The target was a GTP-binding protein from Gammaproteobacteria, possibly a single domain of it, and the binder was a nanobody of 117 residues. Residues are numbered sequentially along each chain.

Target sequence: MYGARHDLTEEFPEFARTIHTLKSSNTDFSRLLYEYDGTDKKIYGIEQMMQPVSDAYIGELKKRRLALKDRLFAILRNQH

Starting nanobody: QVQLQESGGGLVEAGGSLRLSCLGSGLPLGRYESGWFRQAPGKEREFVASIFPIFGTTNYADSVKGRFTISRDNAKNTVYLQMSSLKPEDTAVYYCAGDDDDFQIVWGQGTQVTVSS

This is the structural model for those sequences.
């Protein structure tokens, strides 16, 4: 079973320590991570429970998740 | 017990306005994404608008952009949909939606909006 959850530390294992540090020390990162994790859980829940929403809505959530991931990665890259 | 309760639906003439309200009981609507969907007879339940907890970012379906405005009052645990320039095509049952702590969508019972020409 692949593609269950898209946890950020599993997406970027080389940044696991940096992610941990930023969660407690950078308010903007922490808020973005919260939104990313929530969006990911929502997509997972909709697909697993077959919630009565259109395919267009799921597609927009997936775009949002990707945009949040890109923003989070940009922060992670800049920490060196 | 978790409930979402919509109000404000009804019959309105084309070009008119309505404001829908959604009160959350046992569900903090400002904690996760919340919003509105609608369903006309024989159609899929389609997205209308949502508001996110962080930064209050809003999203709208193309069909309602510029005419509908979503807002949230966290103190009242209430989400609103201000509908303006209503068209007969907006006729539907409008459902409030909010995420629970398991990120399952919690639905309201729906409120009927009927736009007469």
């Amino acid at each position: 079973m692949y593609g269950a959850r898209h946890d950020l530390t599993e997406e970027f294992p080389e940044f696991a320590r940096t992610i941990h540090t930023l969660k407690s020390s950078n308010t903007d990162f922490s808020r973005l991570l919260y939104e990313y994790d929530g969006t990911d859980k929502k997509i997972y829940g909709i697909e697993q429970m077959m919630q009565p929403v259109s395919d267009a809505y799921i597609g927009e959530l997936k775009k949002r998740r990707l945009a949040l991931k890109d923003r989070l990665f940009a922060i992670l890259r800049n920490q060196h | 017990q978790v409930q979402l309760q919509e109000s404000g639906g009804g019959l309105v003439e084309a070009g008119g306005s309505l404001r829908l309200s959604c009160l959350g009981s046992g569900l903090p609507l400002g904690r996760y994404e919340s919003g509105w969907f609608r369903q006309a007879p024989g159609k899929e339940r389609e997205f209308v608008a949502s508001i996110f907890p962080i930064f209050g970012t809003t999203n709208y379906a193309d069909s309602v952009k510029g005419r509908f405005t979503i807002s949230r009052d966290n103190a009242k645990n209430t989400v609103y949909l201000q509908m303006s320039s209503l068209k007969p095509e907006d006729t539907a049952v409008y459902y409030c939606a909010g995420d629970d702590d398991d990120f399952q969508i919690v639905w309201g019972q729906g409120t009927q909006v009927t736009v007469s020409s």

The binding changes reported here are what a computational model predicted, as are the structures; none was observed in an experiment.

The modelled site was mostly helical. It offered a basic patch (R31, K41, K42, R64), the aromatic rings of Y34 and Y57, a greasy strip around I46 and M49, and a loop running from Q51 to S54. In the starting model, two acids of the nanobody, E33 in CDR1 and D99 in CDR3, formed salt bridges with target K42. F103 in CDR3 lay against G38, K41 and K42, and its neighbour I105 covered K42, I46 and Q51. Y32 in CDR1 and I54 in CDR2 both rested on Y34. From the framework, F37 and F47 met Y57, while W107 hydrogen-bonded to Q51. Each round below mutated the best design so far, called the parent.

The first round combined R31→W and F103→Y with I54→R. In the parent, R31 made only slight contact with target Y34, I54 sat against the same tyrosine, and F103 covered G38, K41 and K42. The triple mutant scored below the parent, which was kept. The model gave no trustworthy placement for the new side chains. One possible factor was the positive charge of R54, introduced close to a basic patch.

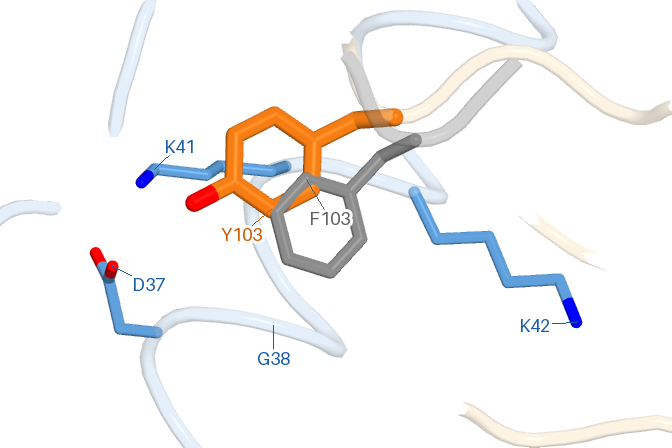
F103→Y in CDR3, with the old side chain in gray, the new one in orange and target residues D37, G38, K41 and K42 in blue, drawn on the parent's pose. Each close-up shows one of several predicted models, with close polar atoms joined by dashes; the description keeps to bonds found in a majority of the models.

Round 2 paired E33→R with F103→S, altering the salt bridge to K42 and the aromatic contact with G38, K41 and K42. The pair was predicted to weaken binding, and the parent stayed. No reliable pose emerged, but R33 would have set positive charge against the lysine that E33 had paired with.

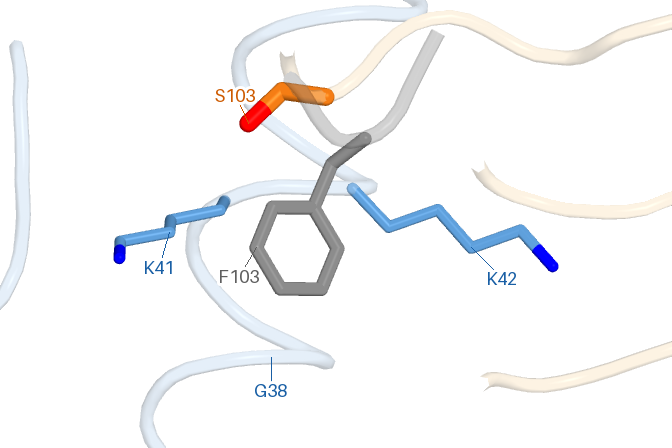
F103→S beside target residues G38, K41 and K42, drawn on the parent's pose.

Round 3 kept position 33 in play with E33→L and added I105→E, at the CDR3 residue lying over K42, I46 and Q51. The double mutant was a poorer predicted binder, so the parent was unchanged. Its contacts could not be read with confidence. L33 could not form a salt bridge, which probably counted against it, though the share of each mutation is unknown.

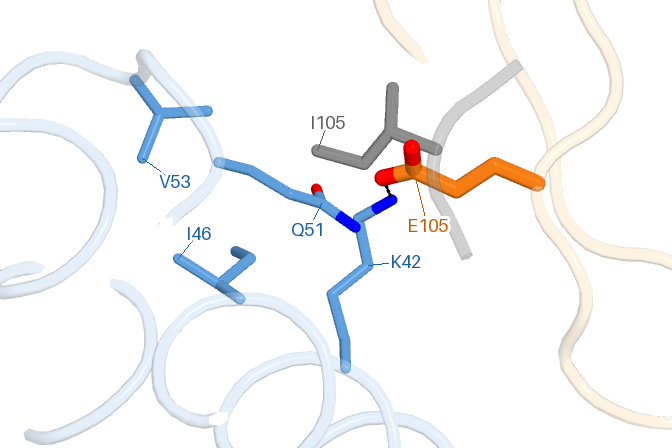
I105→E in CDR3, near target residues K42, I46, Q51 and V53.

Round 4 made three mutations: Y32→F and I54→L, both at residues resting on Y34, and D99→R, at the acid paired with K42. Together they were computed to be unfavorable, and the parent was retained. The interface was again unresolved. The likeliest liability was D99→R, which replaced attraction to K42 with repulsion.

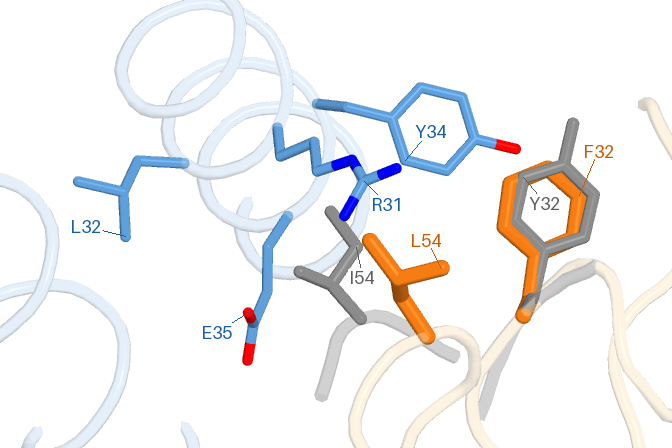
Y32→F and I54→L near target residues R31, L32, Y34 and E35, drawn on the parent's pose.

Round 5 tested E33→Y with F103→D, removing an acid at one position and adding one at another. The parent's E33 held K42, and its F103 covered G38, K41 and K42. The variant was predicted to diminish binding and was dropped. Without a dependable pose, the inference is only that a small acid at 103 did not make up for the lost aromatic surface, even with lysines nearby.

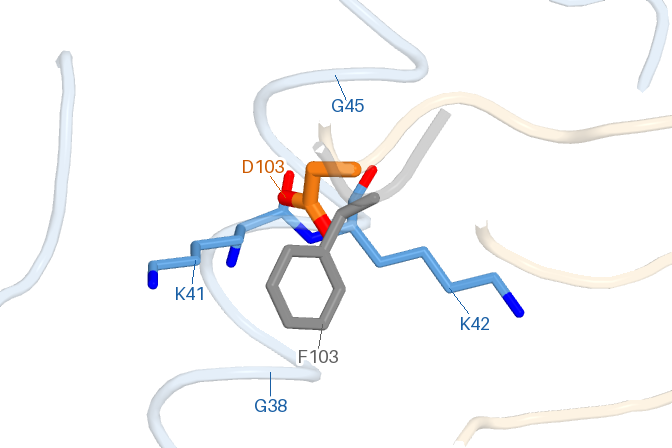
F103→D in CDR3, with target residues G38, K41, K42 and G45, drawn on the parent's pose.

Round 6 joined Y32→I, at the CDR1 residue against Y34, to F103→Q, at the CDR3 residue against G38, K41 and K42. This design also scored below the parent, which stood. The model could not place the new residues securely. Q103 is polar and lacks a ring, which may have suited this surface poorly.

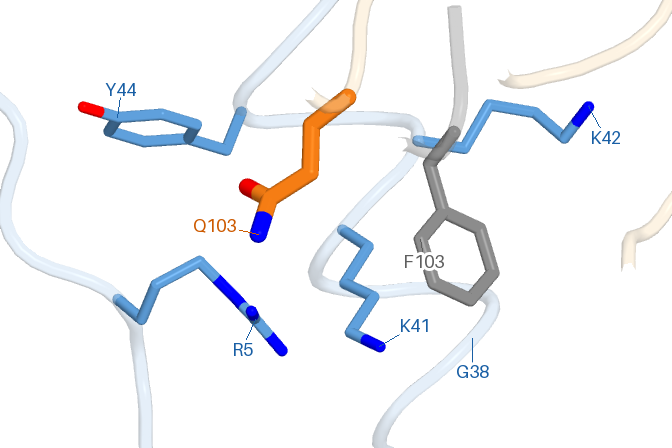
F103→Q in CDR3, surrounded by target residues R5, G38, K41, K42 and Y44.

Round 7 brought R31→K in CDR1 and F55→L in CDR2. R31 had only grazed Y34, and F55 had no lasting contact with the target. The double mutant was a better predicted binder and became the new parent. Its contacts do not say why: neither K31 nor L55 held the target steadily, and Q104 even lost its contact with M49.

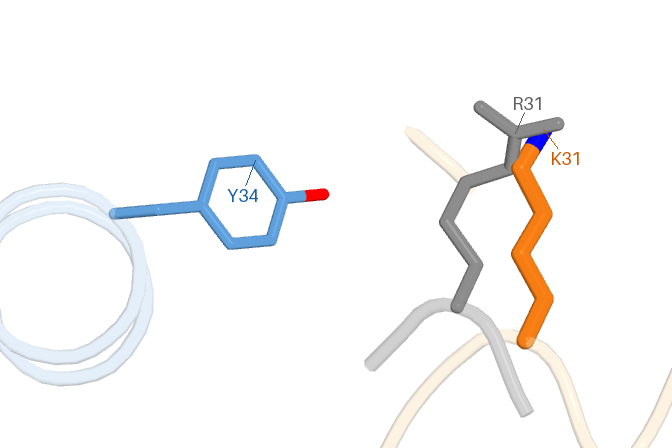
R31→K in CDR1, close to target residue Y34.

Round 8 changed N59→Q in CDR2, where the asparagine just reached R64, and D99→N in CDR3, where the aspartate paired with K42. Binding was predicted to weaken, and the parent was kept. No firm pose was available. N99 is close in size to aspartate but uncharged, so loss of the attraction to K42 is a plausible cause.

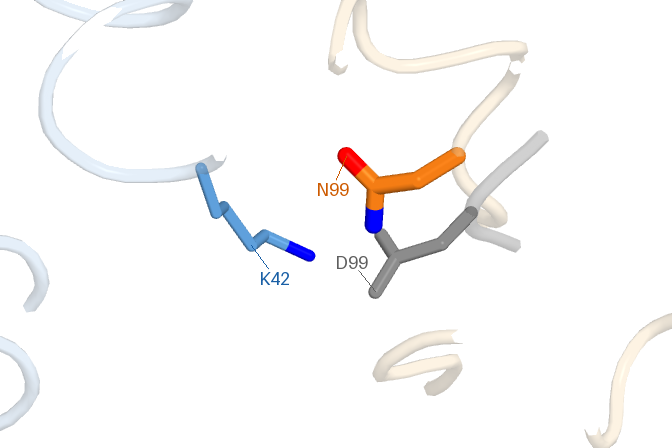
D99→N in CDR3, facing target residue K42.

Round 9 mutated Y32→N and I54→H. By this stage Y32 made only light contact with Y34, and I54 had no stable contact. The pair was predicted to boost binding and was carried forward. N32 now hydrogen-bonded to Y34, while H54 came just within reach of R31. The new polar contact at Y34 may have helped, although the two mutations were not separated.

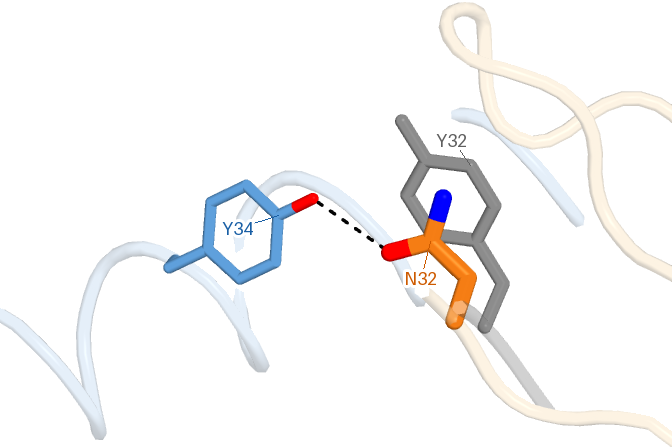
Y32→N in CDR1, next to target residue Y34.

Round 10 put D102→G and I105→L into CDR3. D102 lightly touched K41, and I105 covered K42 and I46. The result was computed to be strongly unfavorable, and the parent remained. The pose was too uncertain to interpret. Glycine removed the acidic side chain near K41, a probable cost; leucine, being as greasy as isoleucine, offers no simple explanation.

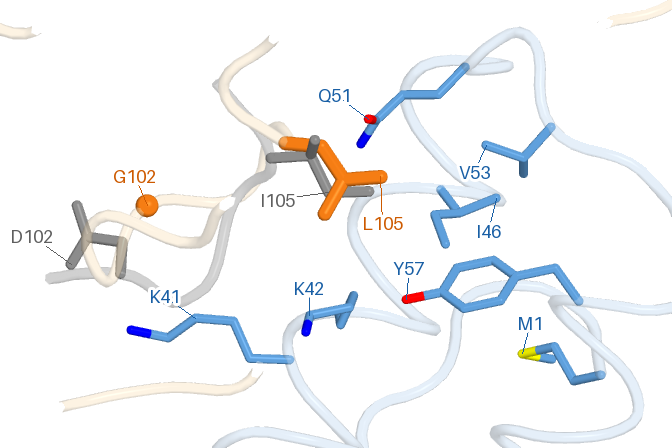
D102→G and I105→L in CDR3, with target residues M1, K41, K42, I46, Q51, V53 and Y57.

Round 11 combined P53→G in CDR2 with D102→E and F103→W in CDR3. P53 had no steady contact, D102 only brushed K41, and F103 lay on Y34, G38 and K41. The triple mutant scored above the parent and replaced it. E102 now formed a salt bridge with K41, and W103 spread over Y34, E35, G38 and K42. G53 lightly touched E35, F52 settled against E35, and the backbone of H54 hydrogen-bonded to it. E33 gained a hydrogen bond to Y57, while E44 gave up its contact with S54. The longer acid and larger aromatic surface probably contributed, but no variant isolated either.

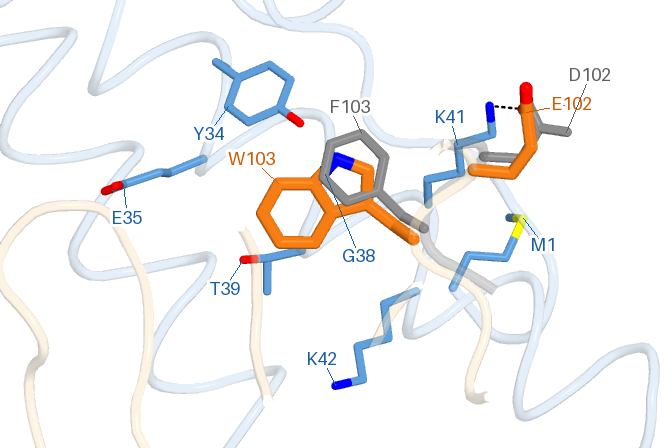
D102→E and F103→W in CDR3, among target residues M1, Y34, E35, G38, T39, K41 and K42.

Round 12 mutated F52→W and G53→N in CDR2 and I105→T in CDR3. F52 lay on E35 and R64, G53 just met E35, and I105 covered K42 and I46. The variant was a poorer predicted binder, and the parent held its place. This was despite new contacts: W52 also reached L68, and N53 hydrogen-bonded to E35. Against that, T105 made only light contact with K42 and Q51, H54 lost its backbone hydrogen bond, and W103 left E35. The smaller, more polar T105 may have cost more than CDR2 gained.

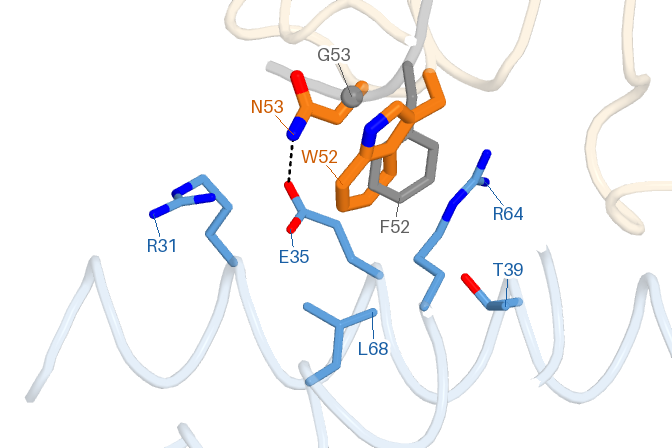
F52→W and G53→N in CDR2, over target residues R31, E35, T39, R64 and L68.

Round 13 paired E33→N with E102→D. E33 by now formed salt bridges with K42 and R64 and a hydrogen bond to Y57, while E102 paired with K41. The double mutant was predicted to bind far more weakly, so the parent stayed. No convincing pose was returned. Losing the charge at 33, which served two basic residues, was probably important; E102→D kept its charge on a shorter side chain.

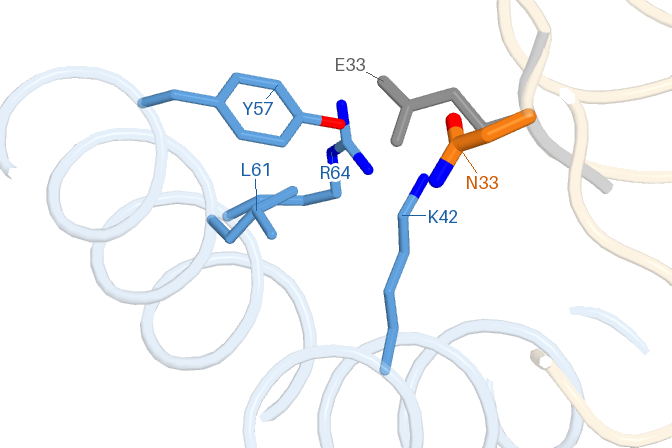
E33→N in CDR1, with target residues K42, Y57, L61 and R64, drawn on the parent's pose.

Round 14 changed N32→L, H54→I and Q104→R. N32 hydrogen-bonded to Y34; H54 lay on R31, with its backbone bonded to E35; and Q104 hydrogen-bonded to the backbone of K41 and covered M49. The design scored far below the parent and was discarded. L32 still rested on Y34 but lost the hydrogen bond, and neither I54 nor R104 kept a steady contact. The positive charge of R104 near K41 and K42 may have been unwelcome.

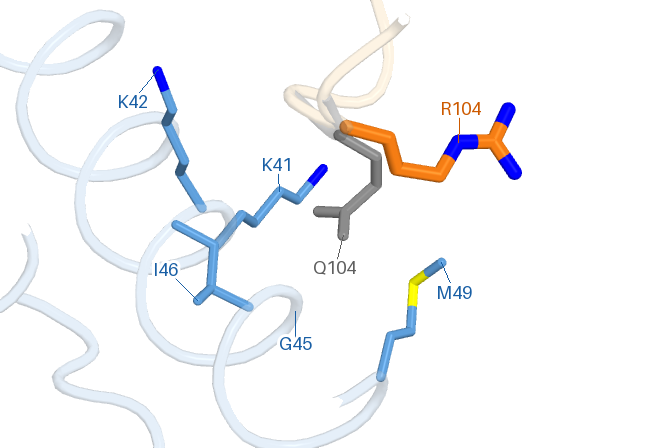
Q104→R in CDR3, near target residues K41, K42, G45, I46 and M49.

Round 15 tried N32→Y and W103→F, placing the starting residues back into the newer background. N32 bonded to Y34, and W103 covered Y34, E35, G38 and K42. Binding was predicted to fall sharply, and the parent was kept. The whole modelled pose shifted: neither Y32 nor F103 held the target steadily, and the contacts of E33 with Y57 and of F52 and H54 with E35 disappeared. The smaller ring of F103 may have anchored CDR3 less well, but the shift prevents a clear assignment.

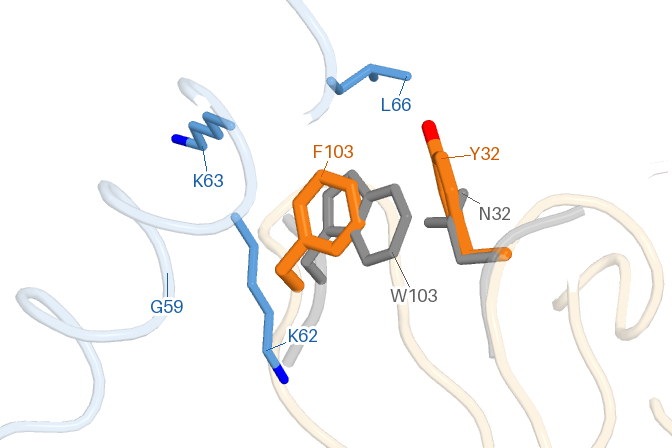
N32→Y and W103→F near target residues G59, K62, K63 and L66, with the old binder laid onto the new pose.

Round 16 mutated L55→K, at a CDR2 position without steady contact, and D99→E, at the acid bridging to K42. The pair was computed to be highly unfavorable and was not carried forward. The model offered no pose to trust. Since E99 kept the negative charge, charge alone does not explain the drop; its extra length may have fitted poorly.

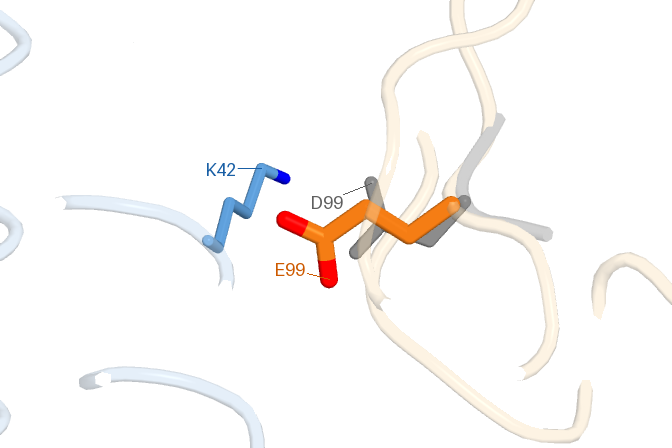
D99→E in CDR3, beside target residue K42, drawn on the parent's pose.

Round 17 replaced both main acids, with E33→Q and D99→V. E33 served K42, R64 and Y57, and D99 served K42. The variant was predicted to lose much of its binding, leaving the parent in place. Its interface was not resolved, but two negative charges facing a basic patch had gone, which is the simplest explanation.

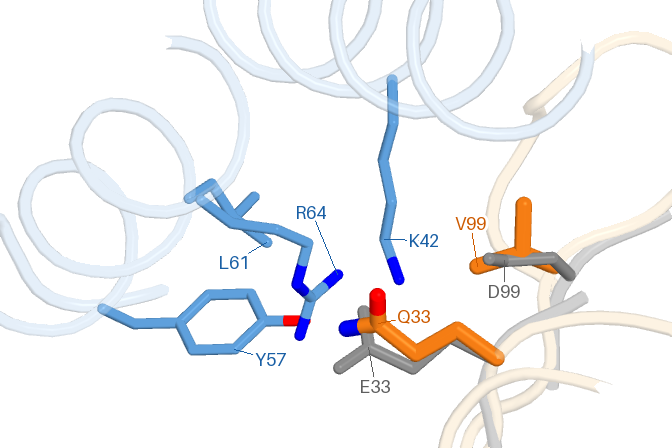
E33→Q and D99→V, with target residues K42, Y57, L61 and R64, drawn on the parent's pose.

The best design overall was therefore the one from round 11, carrying R31→K, Y32→N, P53→G, I54→H, F55→L, D102→E and F103→W. It was predicted to bind far better than the starting nanobody, with moderate confidence in its modelled interface.

Best nanobody: QVQLQESGGGLVEAGGSLRLSCLGSGLPLGKNESGWFRQAPGKEREFVASIFGHLGTTNYADSVKGRFTISRDNAKNTVYLQMSSLKPEDTAVYYCAGDDDEWQIVWGQGTQVTVSS

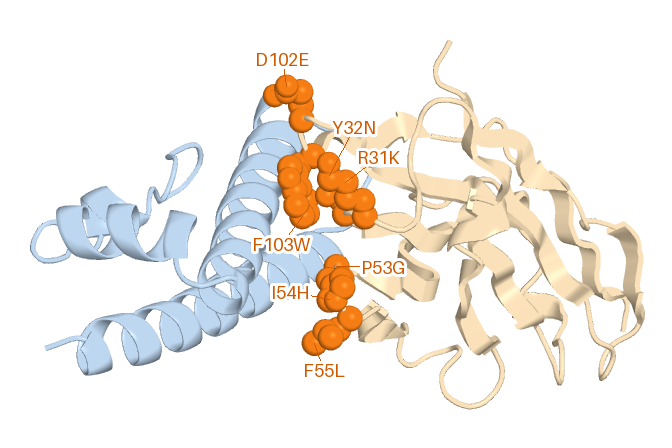
The whole modelled complex, with the target in pale blue, the nanobody in pale orange and the side chains that differ from the start as orange spheres.

Taken together, the predictions favor a binder that meets the target's basic patch with acids. Position 33 is best left as glutamate, facing K42 and R64, and position 99 as aspartate, facing K42; every replacement tried at either scored lower, though always alongside another mutation. An acid also seems to suit position 102, near K41, with glutamate present in the best design. Position 103 appears to want a broad aromatic, tryptophan above all, over Y34, G38 and K42; small or polar replacements came only in weaker designs. Position 105 favors isoleucine against K42 and I46, since glutamate, leucine and threonine all appeared in designs that fell short. Asparagine at 32, bonding to Y34, and histidine at 54, near R31 and E35, arrived together in an improved design, so their separate worth is unsettled. Glutamine at 104 is worth keeping for K41 and M49. The main things to avoid are added positive charge facing K41 and K42, loss of the acids at 33 and 99, and trading the greasy contact at 105 for extra contacts in CDR2.